An arginine, set beside a tyrosine in a loop, was the most distinctive residue of this site, which also took in acidic loop residues and a long helical face. The target was an Activator of Hsp90 ATPase homologue 1/2-like C-terminal domain-containing protein from Actinomycetes, and the binder an antibody Fv. All structures and binding effects here were predicted by a model, and none was measured.

Target sequence: MDTQDRIEREIRIEAPAARVWQLVARPGWWIGDGDRSGHTVTTDGDLIVVHDPRYGKFPMYRVASDEPRYLAYRCSAVIDEPPRDGAATLVEFFLTEVGGGTVLRVVESGFGALDGTPAQRREAFEGNTDGWRQQLDIAKRDVESA

Starting Fv: VH: QVQLQESGPGLVKPSETLSLTCTVSGFSRFAYLDHWVRQAPGKGLEWLGVINFRGDPYYNTPFTSRLTISVDTSKNQFSLKLSSVTAADTAVYYCARDTPSSQIHWGQGTLVTVSS VL: EIVLTQSPDFQSVTPKEKVTITCRASQSVGRKLHWYQQKPDQSPKLLIKHTSTLASGIPSRFSGSGSGTDFTLTINSLEAEDAATYYCQQSFGGLDTFGQGTKLEIK

Numbering is sequential along each chain. Binder residues carry VH or VL, and unmarked residues are the target's. Each design was built on the incumbent, the best design so far.

The first design combined VH L33E in CDR-H1 with VH T99M in CDR-H3. The starting Fv could not be placed reliably on the target, so neither old residue had assignable contacts. The calculation disfavored the pair, and with the placement still uncertain, no structural reason could be given.

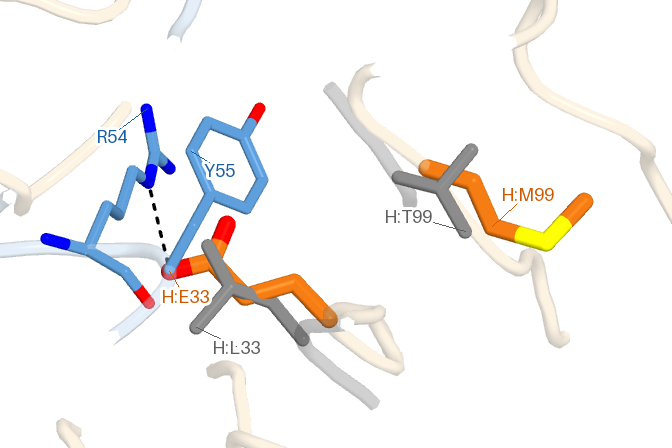
VH L33E and VH T99M near R54 and Y55, with old side chains gray, new ones orange and target residues blue. Only one of the repeated predictions is pictured each time, with dashes for its possible hydrogen bonds; the text goes by what most predictions agree on, which may be fewer bonds.

VH F30W and VH Y32F enlarged one CDR-H1 aromatic and took the hydroxyl off another. They were predicted to weaken binding relative to the start, and the binding mode stayed undefined.

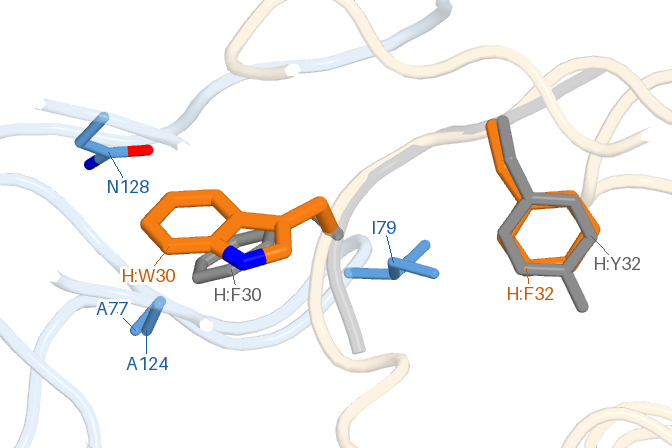
VH F30W and VH Y32F with A77, I79, A124 and N128.

VH F27L and VH L33E in CDR-H1 came with VH F53Q in CDR-H2, removing two rings and adding a charge. This set was disfavored too, again without a dependable interface to interpret.

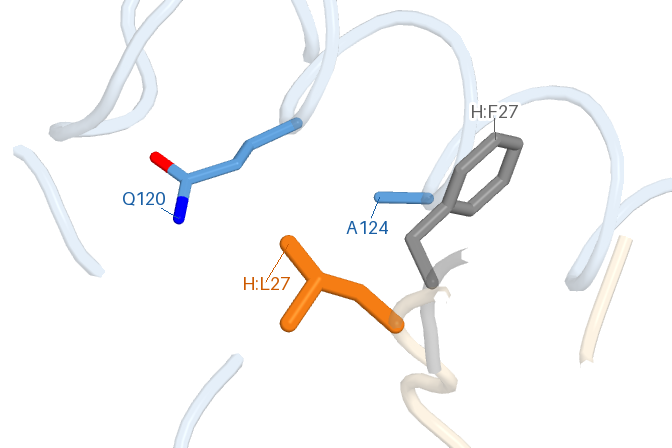
VH F27L near Q120 and A124, with the old binder laid onto the new pose.

The next design trimmed three side chains, through VH F30L, VL T53S in CDR-L2 and VL S91A in CDR-L3. It was predicted to destabilize the complex, whose geometry remained unsettled, so the start stayed the incumbent.

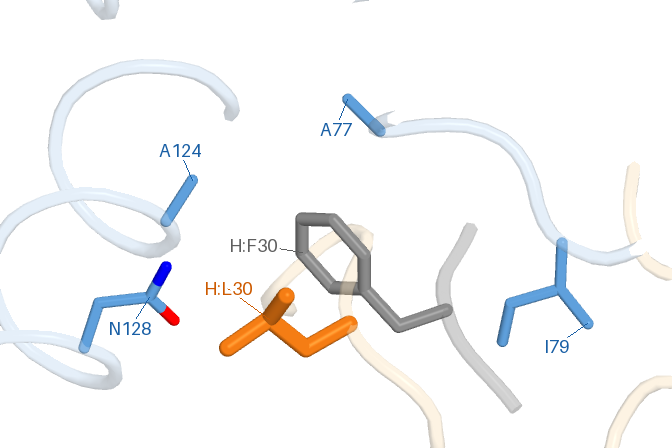
VH F30L with A77, I79, A124 and N128.

VH T99Q, VH S101R and VH S102R replaced three small CDR-H3 residues with long ones. The calculation favored this design, which became the incumbent and had a defined interface. VH R101 lay against W30, G131, W132 and Q135. VH R102 formed a salt bridge with E123, rested on G127 and hydrogen-bonded to N128, while VH Q99 only grazed Y55. The helix glycines probably left room for long side chains to lie flat, although no swap was tested alone.

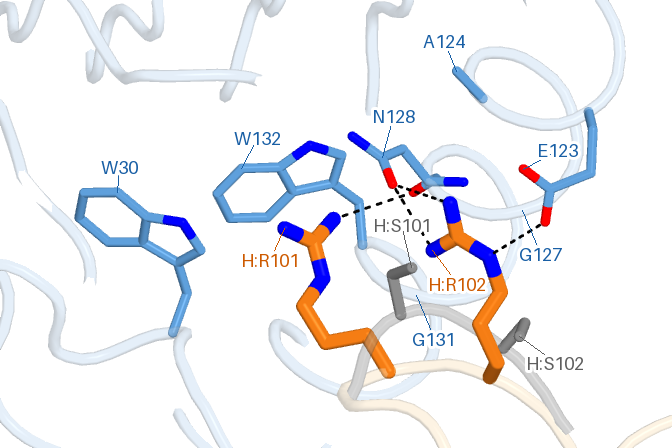
VH S101R and VH S102R with W30, E123, G127, N128, G131 and W132.

VH F30G removed a ring that lay against A77 and A124, and VL D96Y replaced a CDR-L3 aspartate salt-bridged to R54. Predicted binding was about the same, and neither swap was kept. The glycine hardly reached the target, while the tyrosine packed against R54 and hydrogen-bonded to it. Gains elsewhere, including a salt bridge from VL K32 to D35, may have offset the losses.

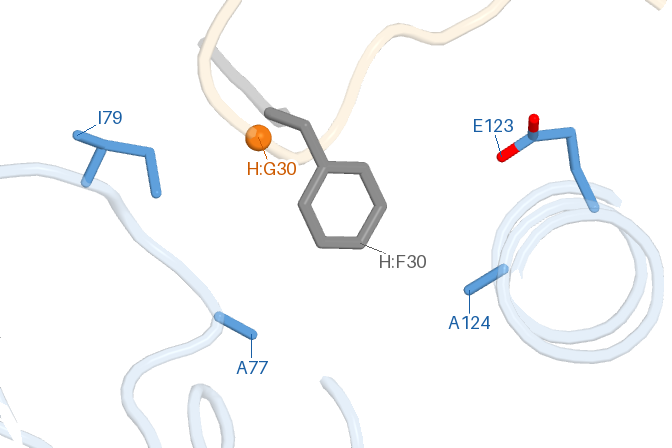
VH F30G with A77, I79, E123 and A124.

VH Y32F, now alone, altered a residue with no lasting target contact. The calculation was essentially indifferent, and the tyrosine stayed. Phenylalanine found no steady partner either, suggesting that the hydroxyl mattered little.

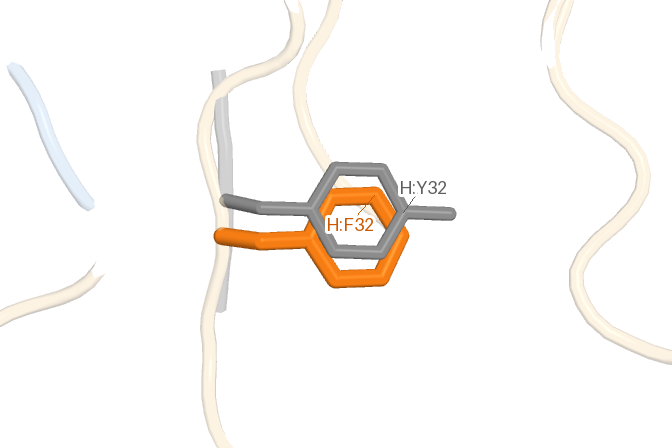
VH Y32F, with no target residue close enough to draw.

VH A31Y in CDR-H1 was paired with VL T53I. The alanine had only brushed Y55 and I79, and the threonine I138 and R141. Together the swaps were predicted to strengthen binding, and both were carried forward. VH Y31 packed against K57, F58 and I79 and hydrogen-bonded to the backbones of K57 and D80, while VL I53 settled against Q134, D137 and I138. Either or both may have helped by filling loosely occupied space with nonpolar surface.

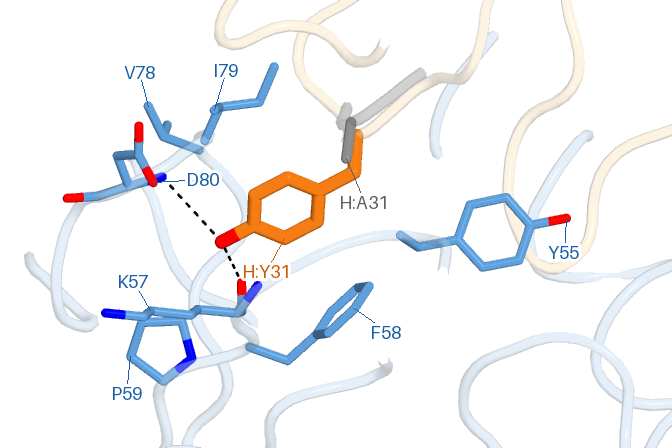
VH A31Y with Y55, K57, F58, I79 and D80.

VH F53M, VH R101S and VH R102T followed. In the incumbent, VH F53 rested on I79, and VH R101 lay against W30, N128 and W132 with a salt bridge to E108. VH R102 still held E123, G127 and N128. The design was predicted to destabilize the complex severely, and the Fv no longer had a reliable placement. Losing the arginines' reach was the likeliest cause, though the methionine could have contributed.

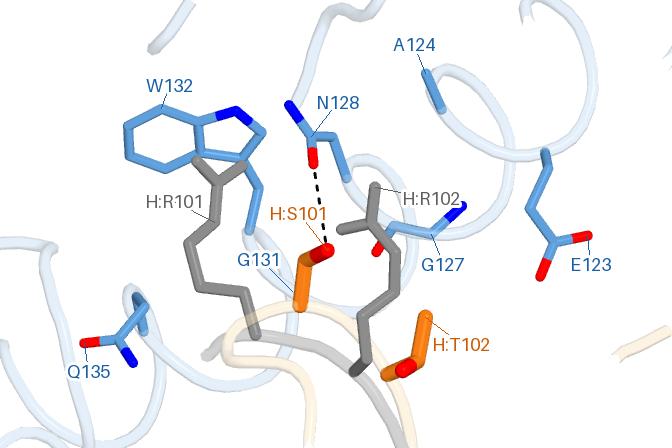
VH R101S and VH R102T with E123, G127, N128, G131, W132 and Q135.

VL S91R lengthened a residue that scarcely reached R54. It was strongly favored by the calculation and gave the new incumbent. The arginine packed against R54, bringing like charges together, which hardly explained the gain. The benefit may have been indirect: VH S28 gained a hydrogen bond to E123, VH P100 moved from F58 to G32, and VH R101 lost its E108 salt bridge but made a backbone hydrogen bond with D33.

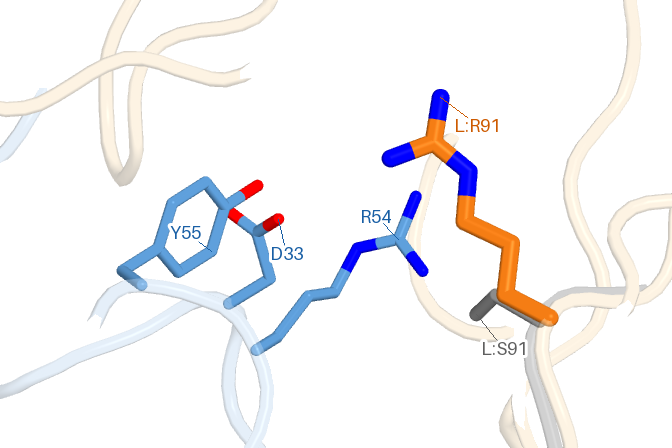
VL S91R with D33, R54 and Y55.

VL R91Q then exchanged that arginine against R54 for a neutral amide. Predicted binding weakened sharply, so the arginine stayed. Glutamine still packed on R54, but the hydrogen bonds from VH S28 to E123 and from VH R29 to I79 were lost. Touching R54 was apparently not enough, and arginine's length or charge may have helped seat the whole Fv.

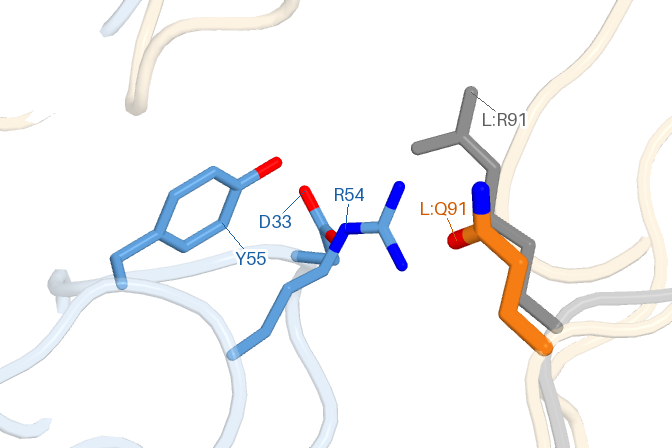
VL R91Q with D33, R54 and Y55.

VH R54K in CDR-H2 accompanied VL R31Y in CDR-L1. VH R54 had only skimmed G56 and D80, whereas VL R31 had paired with D142 while pressing against the like-charged R141. The swaps were predicted to stabilize the complex, and both were kept. VL Y31 lay against R141, and VH K54 had no steady partner. Nearby, VH N52 and VH Y58 gained hydrogen bonds to the backbones of R54 and P53, respectively, as VH D98 let go of R54 and Y55. Relief of repulsion at R141 was a plausible reason, but could not be separated from this rearrangement.

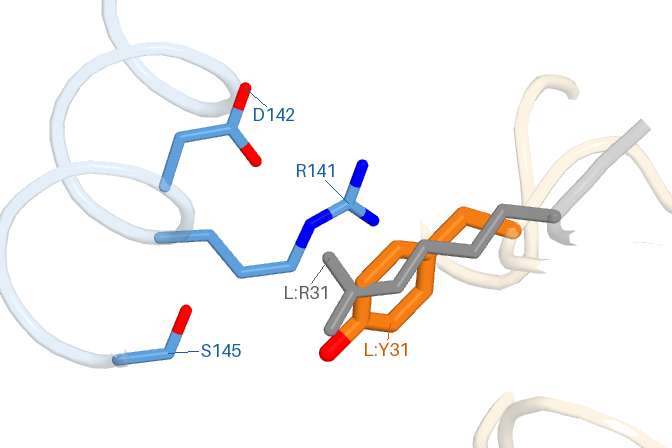
VL R31Y with R141, D142 and S145.

VH K54P changed that unengaged lysine, and VH R101N shortened the arginine touching W30, D33 and Q135. The calculation disfavored the combination, and it was dropped. The proline made no lasting contact, while the asparagine engaged G131, Q134 and Q135 but missed W30 and D33. VH F27 and VH S28 also lost contacts with E123. Shorter reach may have been responsible, or proline's constraint on CDR-H2.

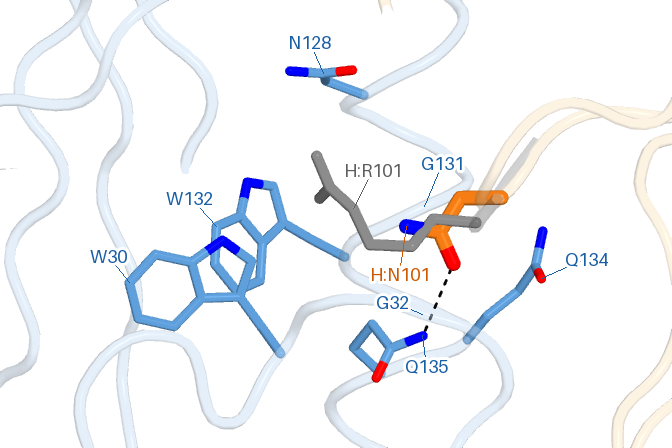
VH R101N with W30, G131, W132, Q134 and Q135.

VH Y31P, VH Y58H and VL K32N were made together. VH Y31 had rested on F58 and I79, VH Y58 had held R54 and the P53 backbone, and VL K32 had formed a salt bridge with D35. These swaps were predicted to weaken binding and were not kept. The proline still touched F58 and I79, but the histidine disengaged and the asparagine merely grazed D35. Those losses probably outweighed the return of VH D98 to R54 and Y55.

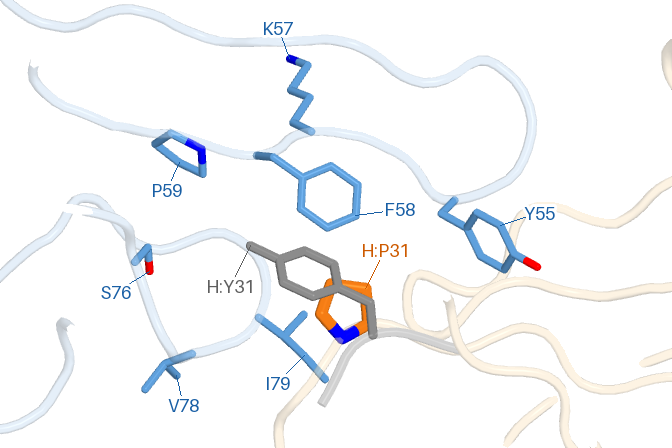
VH Y31P with Y55, K57, F58, P59 and I79.

The best design overall therefore carried VH A31Y, VH R54K, VH T99Q, VH S101R and VH S102R, with VL R31Y, VL T53I and VL S91R. It was strongly favored over the start, and its interface was predicted with confidence.

Final Fv: VH: QVQLQESGPGLVKPSETLSLTCTVSGFSRFYYLDHWVRQAPGKGLEWLGVINFKGDPYYNTPFTSRLTISVDTSKNQFSLKLSSVTAADTAVYYCARDQPRRQIHWGQGTLVTVSS VL: EIVLTQSPDFQSVTPKEKVTITCRASQSVGYKLHWYQQKPDQSPKLLIKHTSILASGIPSRFSGSGSGTDFTLTINSLEAEDAATYYCQQRFGGLDTFGQGTKLEIK

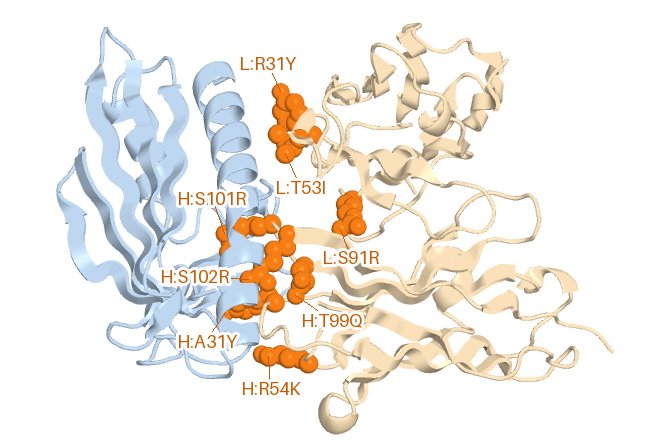
The final complex, with the target pale blue, the binder pale orange and side chains that differ from the start as orange spheres.

Against this target, the predictions favored arginines at VH 101 and VH 102, reaching W30 and the helix from E123 to Q135. They also favored arginine at VL 91, despite neighboring R54, which was held by acidic VL D96 and aromatic VH Y58. On the evidence of combined swaps, they preferred tyrosine at VH 31 against F58 and I79, a hydrophobe at VL 53 against I138, a neutral aromatic at VL 31 against R141, and lysine at VL 32 for D35. The changes to avoid were shortening the three arginines, most clearly VL R91, and giving up the polar contacts of VH Y58 and VL K32.